A tryptophan at the very end of the target chain marked this binding site, next to a strand with which a binder could pair. The target was a DUF1850 domain-containing protein from Archaeoglobus, possibly a single domain of it, and the binder was an 89-residue minibinder. All structures and outcomes here were predicted by computation and judged at the interface, with nothing measured.

The target sequence was: MRFFIFLILLTFFVSEIEESAICLEEIETKETLGFLTSHFFLEFKHSIYGGDVVLTCKVVGGKIVVKTLESDDEASISYYTDLYKPVEGKFVAEIEEKMDAVVVNEGWKVKIQGNEFETKSVSRIFPCRW

The binder began as: NNTLFSVIMRSKGGTYTFTFSMTTDDEEEAEEIRRKLKELKEEVKEIADPKYDESSSGRSATLIFEVSSEDVDIDELKEFLRKFAKSIN

This is the structural model for those sequences.
């Protein structure tokens, strides 16, 4: 009696992973910083409620995906979504919002690749080919 | 948890400044990265031959150089630097 062992050939997905970079462009001057990474954080104070808001972001498929939004202040997070929960003294929402670029206002903090930049003027964050 | 490596491209107009910086708490890794940055300088010389600004202190190393897109194929240089940065990470 012969055993046929069916090996399920997993189709190896040979993906050409295009390396994404993140560009931070100051809109007025066009001065641009480029970083070889796919992850960054944005931090700002809510203009109305004054809470600290932190966005966790990544580049996927040529778009910025905002993965989570969190704040130490419930009013600040509830401004953006009703779907949040308390986690360790903060309020956290998993939102998965996709966009081509993020406009960042003066005074935001951009945390990227171990660096922190406070924007001096309106800037734009977008996926770029470095 | 003990090594921070970053590559920053600053561009304005046709002028590009690349900053490579490293900090580590491991002396052997610091020497390896310093060796890699020296290797980078030799390779970039073949493409552009810029002026380098560099510093090294114990467990830190920085290499900065500037090119003009009028003097170099910037897309070729970017591709080379991307591959180099990946080889370190």
């Amino acid at each position: 009696m012969r055993f046929f062992i069916f090996l399920i050939l997993l189709t190896f997905f040979v993906s050409e992973i295009e390396e994404s970079a993140i560009c931070l462009e100051e809109i007025e001057t066009k001065e641009t910083l480029g970083f070889l990474t796919s992850h960054f954080f944005l931090e700002f104070k809510h203009s109305i409620y004054g809470g600290d808001v932190v966005l966790t972001c990544k580049v996927v498929g040529g778009k910025i995906v905002v993965k989570t939004l969190e704040s130490d202040d419930e009013a600040s997070i509830s401004y953006y979504t009703d779907l949040y929960k308390p986690v360790e003294g903060k309020f956290v929402a998993e939102i998965e919002e996709k966009m081509d670029a993020v406009v960042v206002n003066e005074g935001w903090k951009v945390k990227i690749q171990g660096n922190e930049f406070e924007t001096k003027s309106v800037s734009r964050i977008f996926p770029c080919r470095w | 948890n003990n090594t921070l490596f970053s590559v920053i491209m600053r561009s304005k107009g046709g002028t590009y400044t690349f900053t490579f910086s490293m900090t580590t708490d491991d002396e052997e890794e610091a020497e390896e990265i310093r060796r890699k940055l020296k290797e980078l300088k030799e390779e970039v010389k073949e493409i552009a031959d810029p002026k380098y600004d560099e510093s090294s202190s114990g467990r830190s190393a920085t290499l900065i150089f500037e090119v003009s897109s009028e003097d170099v194929d910037i897309d070729e240089l970017k591709e080379f630097l991307r591959k180099f940065a990946k080889s370190i990470n």

In the starting model, the binder's first strand ran alongside the target, with Met9 and Ser11 making backbone hydrogen bonds to target Gly34 and Thr32. Binder Val7, Met9, Phe18 and Lys78 gathered around that tryptophan, Trp130. Each trial mutated the best design so far, which I will call the parent.

In trial 1, with p.Val7Leu + p.Ile8Glu + p.Lys86Glu, the predicted association with the target deteriorated sharply. In the parent, Val7 and Ile8 rested against target Trp130 and Phe35, while Lys86 on the second helix formed a salt bridge with target Glu19. The variant could not be placed reliably. A charge beside Phe35 may have been costly, but this trial could not separate the three mutations.

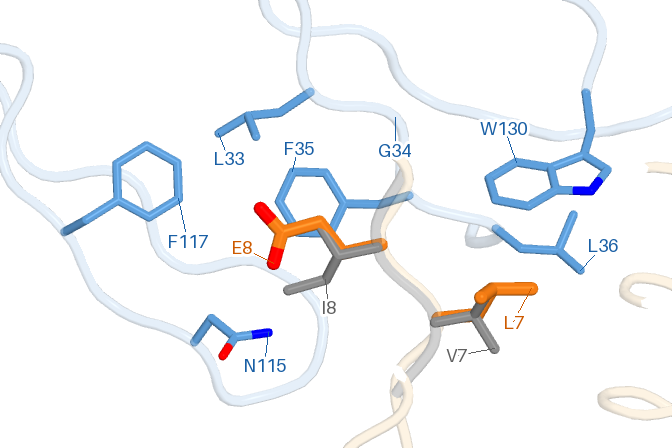
Binder p.Val7Leu and p.Ile8Glu are shown with target Phe35, Leu36 and Trp130, with old side chains gray, new ones orange and target residues blue. Throughout, dashed lines are the polar contacts of just the one model drawn; some don't hold up in repeat predictions, and the text doesn't count them.

In trial 2, the modelled interaction of the p.Phe5Met + p.Ile8Val + p.Phe18Asn variant lost strength against the parent. Position 5 still grazed target Gln113 and Val8 still met target Phe35, but position 18, on the second strand, let go of Trp130. Binder Val7 and Lys78 gained hydrogen bonds through their backbones. The loss of hydrophobic bulk may have outweighed those gains.

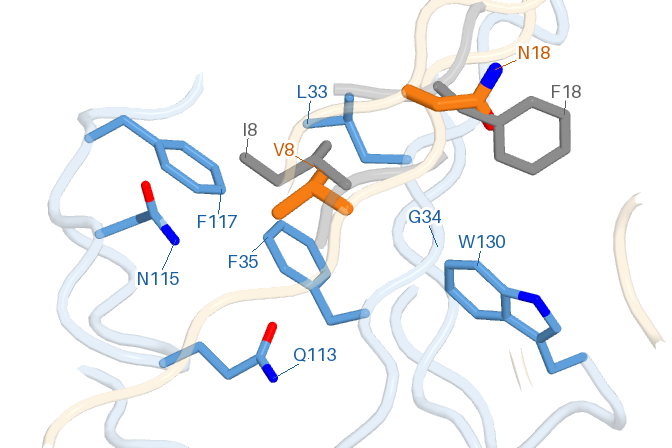
Binder p.Ile8Val and p.Phe18Asn are shown with target Leu33, Phe35, Phe117 and Trp130.

Trial 3, the p.Phe5Leu + p.Met9Tyr + p.Leu81Ala variant, was a keeper, predicted to bind better. Leu5 stayed at the fringe, and Tyr9 preserved the methionine's contacts with target Gly34 and Trp130. On the second helix, Ala81 met Trp130, which the larger leucine had not steadily done, while binder Phe18 eased away from it. Binder Val7 gained backbone pairing and contact with target Leu36, and the Lys78 backbone hydrogen-bonded to Trp130. The tryptophan seemed to have found a better seat, and all three mutations went forward together.

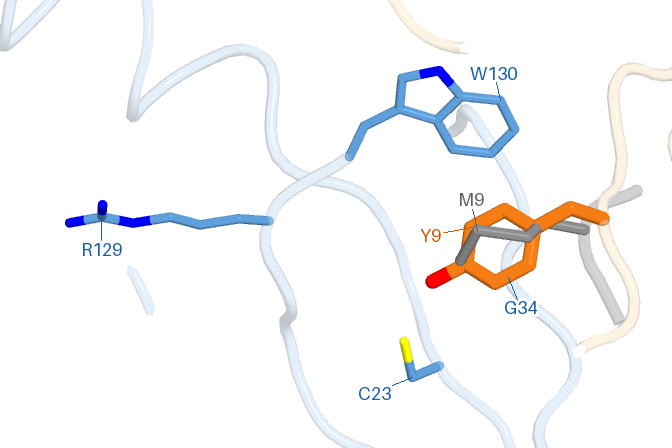
Binder p.Met9Tyr is shown with target Cys23, Gly34, Arg129 and Trp130.

With p.Ser6Tyr + p.Ala81Ser + p.Arg82Asn, in trial 4, the computed association became far worse. The parent's Ser6 hydrogen-bonded to target Gln113 and Asn115, and its Ala81 and Arg82 lay against Trp130. No dependable arrangement emerged for the variant. Crowding at position 6 and a poorer surface for the tryptophan were both plausible causes.

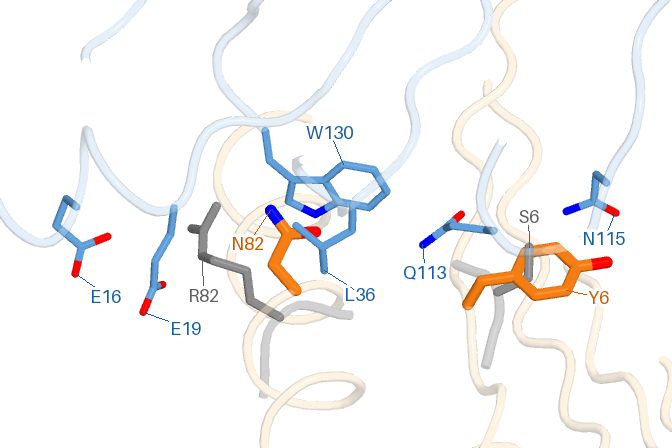
Binder p.Ser6Tyr and p.Arg82Asn are laid onto the parent's pose, with target Leu36, Gln113, Asn115 and Trp130.

In trial 5, the predicted interaction of the p.Arg10Ile variant lost a great deal of strength. Binder Arg10 had formed a salt bridge with target Glu31 and leaned on target Leu33. With isoleucine, the binder's placement became uncertain, so no particular lost contact could be blamed. One possibility is that a side chain branching right beside the backbone fitted this spot poorly.

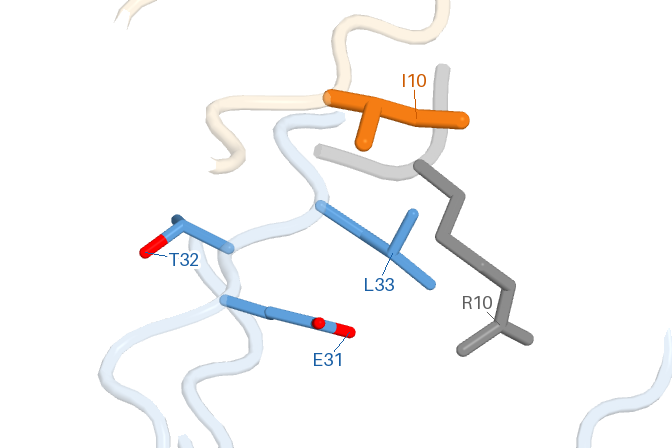
Binder p.Arg10Ile is shown with target Glu31, Thr32 and Leu33.

Trial 6, the p.Arg34Lys variant, brought no gain and no loss in predicted binding. This binder position lay on the first helix, and neither side chain made lasting contact with the target. Exchanging one positive residue for another away from the interface presumably changed little, and the parent stayed.

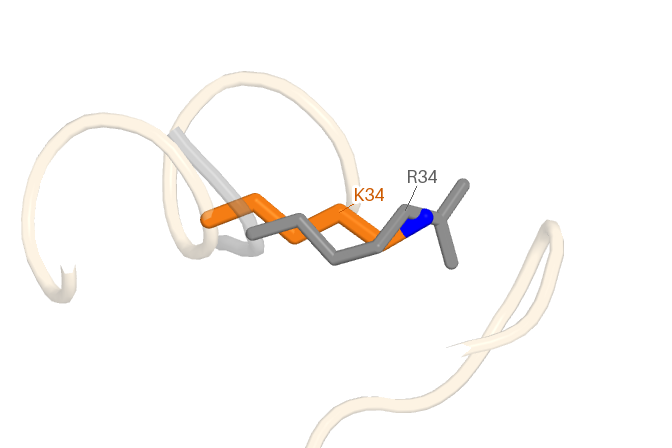
Binder p.Arg34Lys is shown, with no target residue close enough to draw.

With p.Tyr9Leu, in trial 7, the modelled association deteriorated. Leucine kept the backbone hydrogen bond to target Gly34 and still reached Trp130, but it no longer lay against the glycine. Having no side chain, glycine leaves an open patch on a sheet, and the flat tyrosine ring probably covered it better than leucine could.

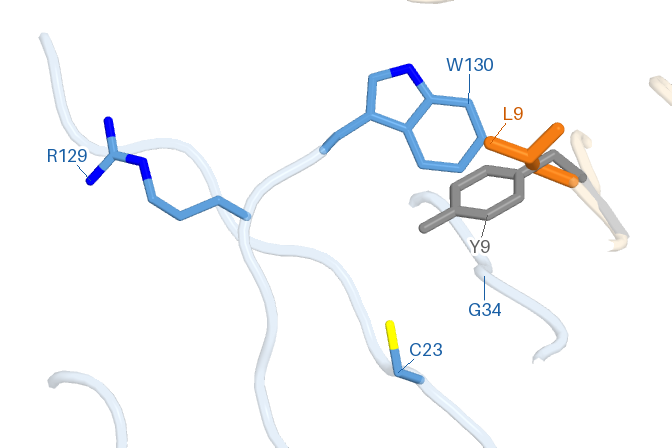
Binder p.Tyr9Leu is shown with target Cys23, Gly34, Arg129 and Trp130.

In trial 8, the computed interaction of the p.Phe18Tyr + p.Lys78Gln + p.Arg82Tyr variant fell far below the parent's. All three positions had bordered target Trp130, Phe18 only lightly and the two helix residues more closely. The variant found no convincing position on the target. Reshaping several sides of the tryptophan's seat at once may have spoiled the fit.

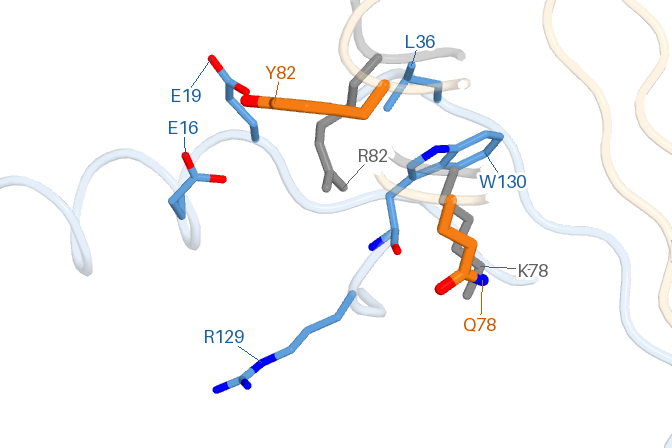
Binder p.Lys78Gln and p.Arg82Tyr are laid onto the parent's pose, with target Glu19, Leu36, Arg129 and Trp130.

Trial 9, the p.Lys78Phe variant, was dropped, being predicted to bind far worse. Phenylalanine still touched target Trp130, but the hydrogen bond from the backbone of position 78 disappeared. A new bond from binder Arg82 to the tryptophan's backbone did not make up the difference. I would infer that the rigid ring shifted a geometry that the flexible lysine had allowed.

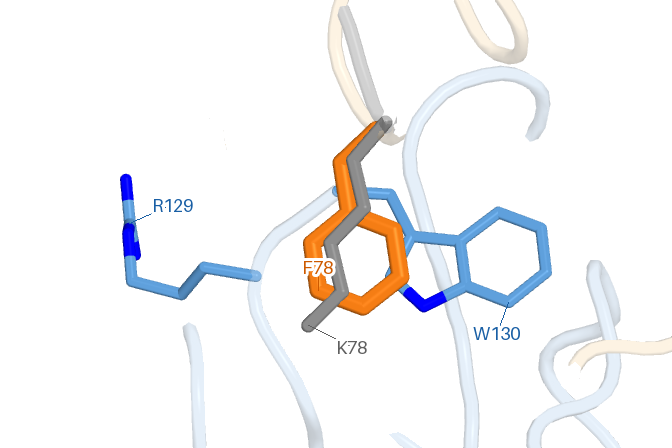
Binder p.Lys78Phe is shown with target Arg129 and Trp130, the old binder laid onto the new pose.

With p.Ser6Phe, in trial 10, the predicted association weakened greatly. Serine's small hydroxyl had hydrogen-bonded to target Gln113 and Asn115, whereas the variant had no trustworthy placement. Phenylalanine is much larger and cannot make those side-chain bonds. Together with the tyrosine in trial 4, this suggested a tight polar spot with little room for a ring.

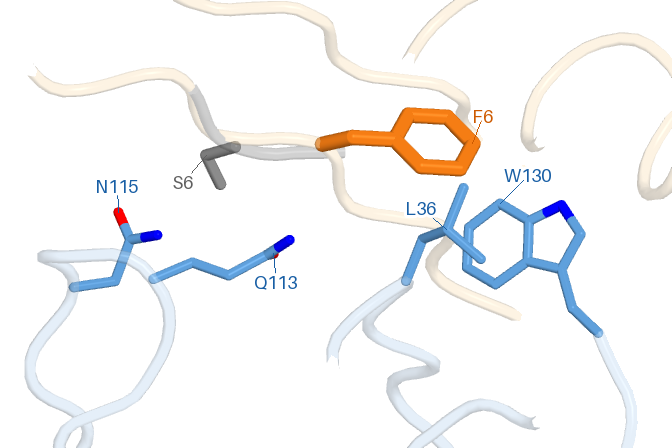
Binder p.Ser6Phe is laid onto the parent's pose, with target Leu36, Gln113, Asn115 and Trp130.

In trial 11, the modelled interaction of the p.Leu5His variant lost much of the parent's strength. Leucine and histidine alike only brushed target Gln113, so the contacts did not explain the result. A hydrophobic residue here may have helped to hold the first strand within the binder's own fold.

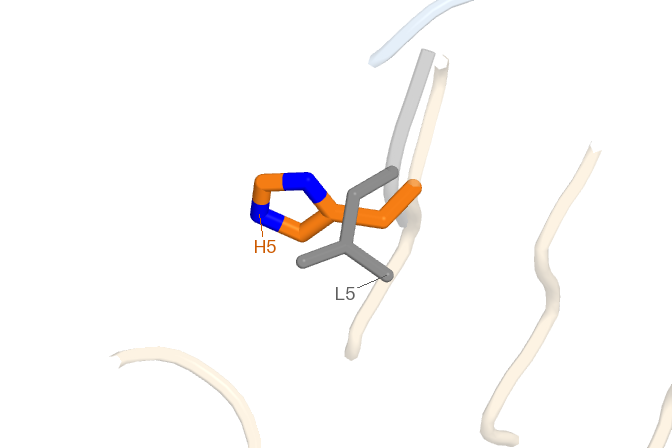
Binder p.Leu5His is shown, with no target residue near enough to appear.

Trial 12, the p.Ser87Thr variant, was discarded, with far worse predicted binding. Neither serine nor threonine at this position on the second helix engaged the target consistently. It was a large effect for one added methyl group, and the interface offered no explanation.

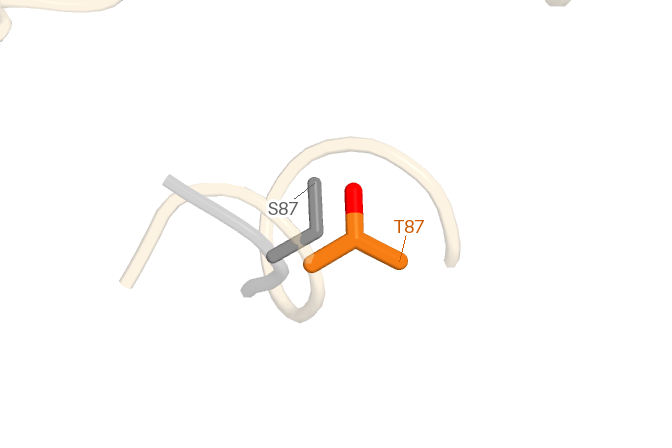
Binder p.Ser87Thr is shown, with no target residue within drawing range.

With p.Ala81Gly, in trial 13, the computed association deteriorated. Alanine's methyl group had sat against target Trp130, while glycine only skimmed that residue and target Leu36. Binder Lys78 and Arg82 gained hydrogen bonds to the backbones of target Arg129 and Trp130, respectively. These apparently did not offset the missing methyl, and glycine may also have loosened the helix.

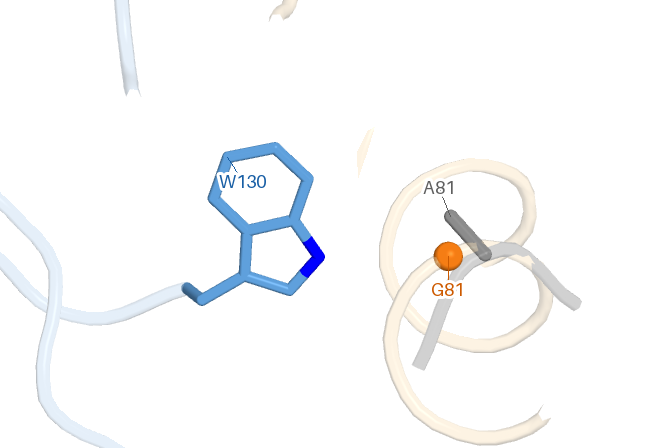
Binder p.Ala81Gly is shown with target Trp130.

In trial 14, the predicted interaction of the p.Leu4Asn + p.Lys45Glu + p.Ile88Val variant was far weaker than the parent's. Leu4, early in the first strand, had covered target Gly114, and asparagine gave up that contact. The helix positions 45 and 88 had no regular target partner before or after. Losing the leucine was the visible change, though effects on the binder's fold could have contributed.

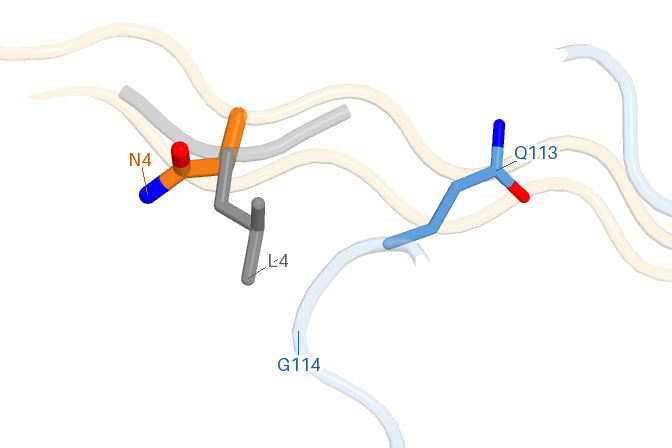
Binder p.Leu4Asn is shown with target Gln113 and Gly114.

Trial 15, the p.Lys86Glu variant, was kept, since it was expected to bind better. Lys86 had begun in a salt bridge with target Glu19, but in this parent it hardly reached that residue, and Glu86 made no stable target contact. The contacts therefore left the gain unexplained. This mutation had also been part of the losing trio in trial 1, a reminder that a group's result need not apply to each member.

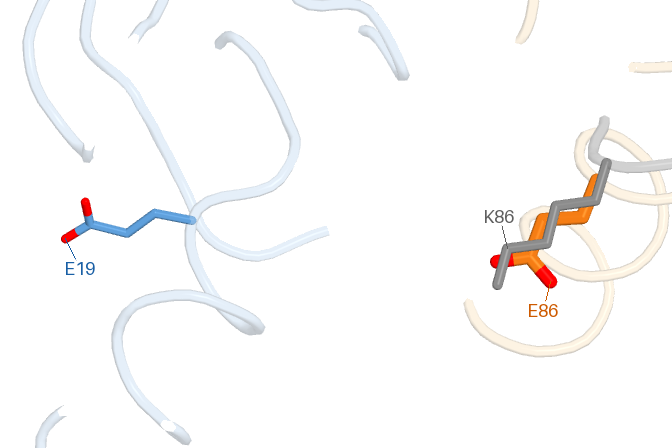
Binder p.Lys86Glu is shown with target Glu19.

With p.Arg10Leu, in trial 16, the modelled association seemed to hold. Leucine gave up the salt bridge with target Glu31 but stayed against target Leu33, so the charge pair appeared dispensable here. The contrast with isoleucine in trial 5 might reflect side-chain shape, although the parents also differed at position 86. Arg10 was retained.

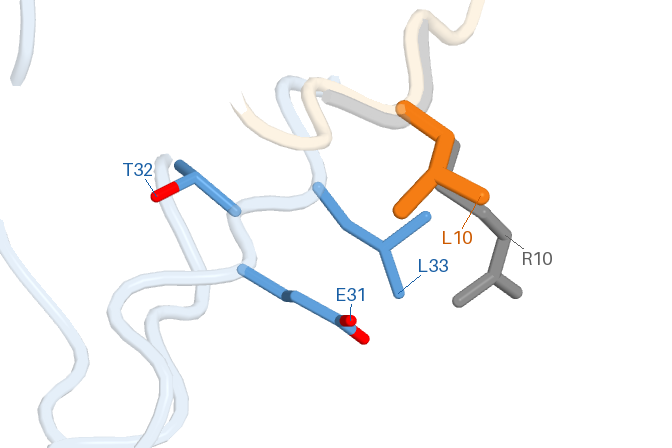
Binder p.Arg10Leu is shown with target Glu31, Thr32 and Leu33.

In trial 17, the predicted interaction of the p.Ile8Phe variant gained strength over the parent. Isoleucine had met target Phe35, while phenylalanine spread across target Leu33, Phe35 and Phe117. Binder Arg10 also settled against target Glu31. The broader aromatic side chain probably filled this hydrophobic patch more completely, and the variant became the parent.

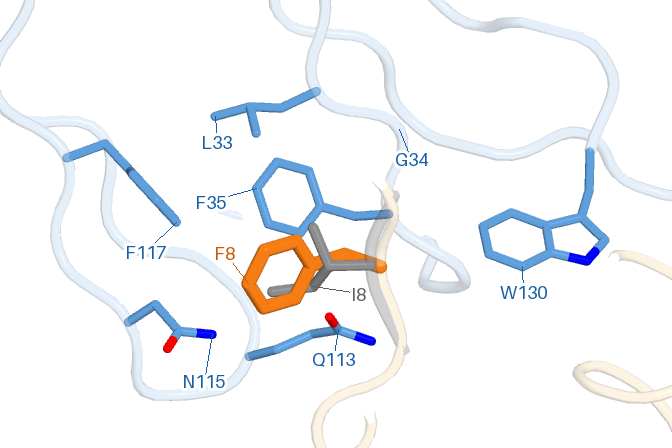
Binder p.Ile8Phe is shown with target Leu33, Phe35 and Phe117.

Trial 18, the p.Val7Leu variant, was dropped, with worse computed binding. Leucine preserved valine's backbone hydrogen bonds to target Leu36 and Gln113, along with its contacts with Leu36 and Trp130. Next door, however, binder Ser6 no longer nestled against Gln113. The longer side chain may have nudged the strand, and valine generally suits strands better.

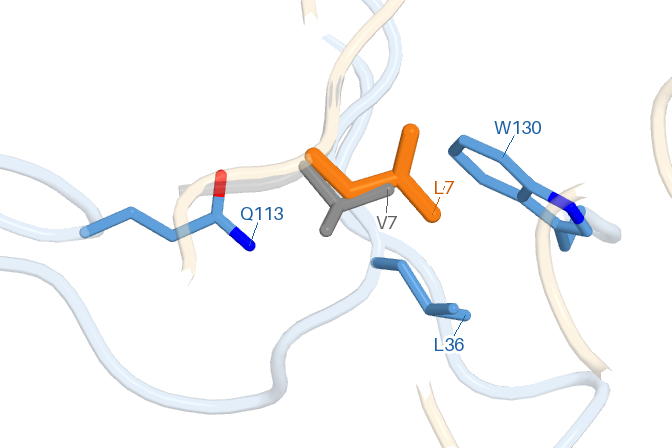
Binder p.Val7Leu is shown with target Leu36, Gln113 and Trp130.

With p.Lys12Arg, in trial 19, the predicted association stayed about the same. Lysine had lain against target Glu31, and arginine kept that contact while adding a salt bridge. Competition from water may have left the new charge pair with little net value, and the mutation was not carried forward.

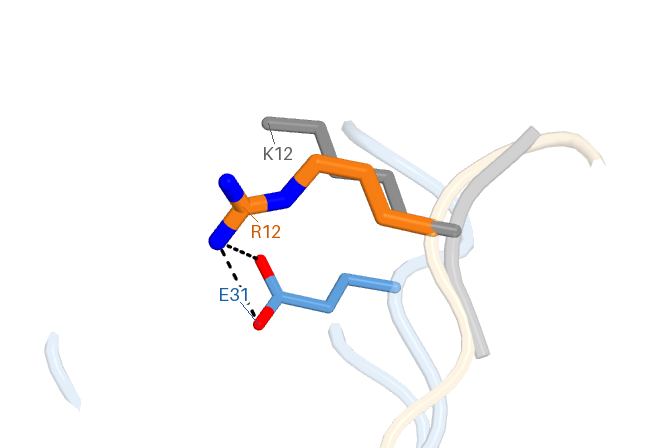
Binder p.Lys12Arg is shown with target Glu31.

The best design overall was the one from trial 17, carrying p.Phe5Leu + p.Ile8Phe + p.Met9Tyr + p.Leu81Ala + p.Lys86Glu. It was predicted to bind far better than the starting design, and its interface was modelled with confidence.

Its sequence was: NNTLLSVFYRSKGGTYTFTFSMTTDDEEEAEEIRRKLKELKEEVKEIADPKYDESSSGRSATLIFEVSSEDVDIDELKEFARKFAESIN

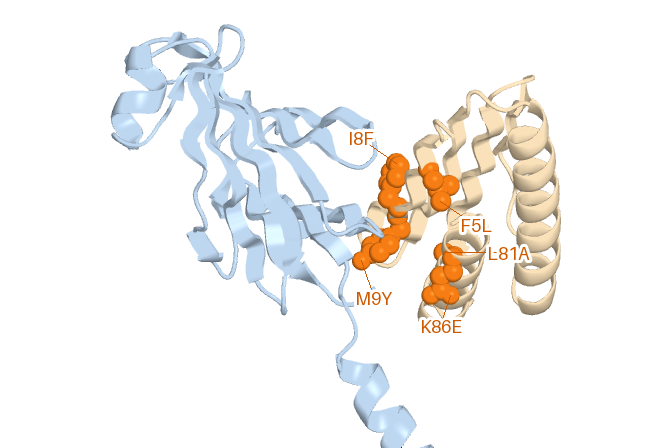
The whole final complex is shown with the target pale blue, the binder pale orange and the side chains that differ from the start as orange spheres.

So what did this target want from a binder? The predictions favored a strand whose backbone paired with target Leu36, Gly34 and Thr32 through binder positions 7, 9 and 11. Along it, they preferred a small polar serine at 6 for target Gln113 and Asn115, a compact valine at 7, phenylalanine at 8 for the hydrophobic patch around target Phe35, and tyrosine at 9 over target Gly34. Position 10 accepted arginine or leucine against target Leu33, and salt bridges to target Glu31 made little difference. Leu4 covered target Gly114, though it was never tested alone.

On the second helix, the predictions favored a seat for target Trp130 made of a flexible lysine at 78, a small alanine at 81 and an arginine at 82, the last changed only alongside other positions. They also preferred leucine over histidine at 5, glutamate over lysine at 86 and serine over threonine at 87, for reasons the contacts did not reveal. The things to avoid at the modelled interface were a bulky ring at 6 or 78, leucine at 7 or 9, isoleucine at 10 and glycine at 81.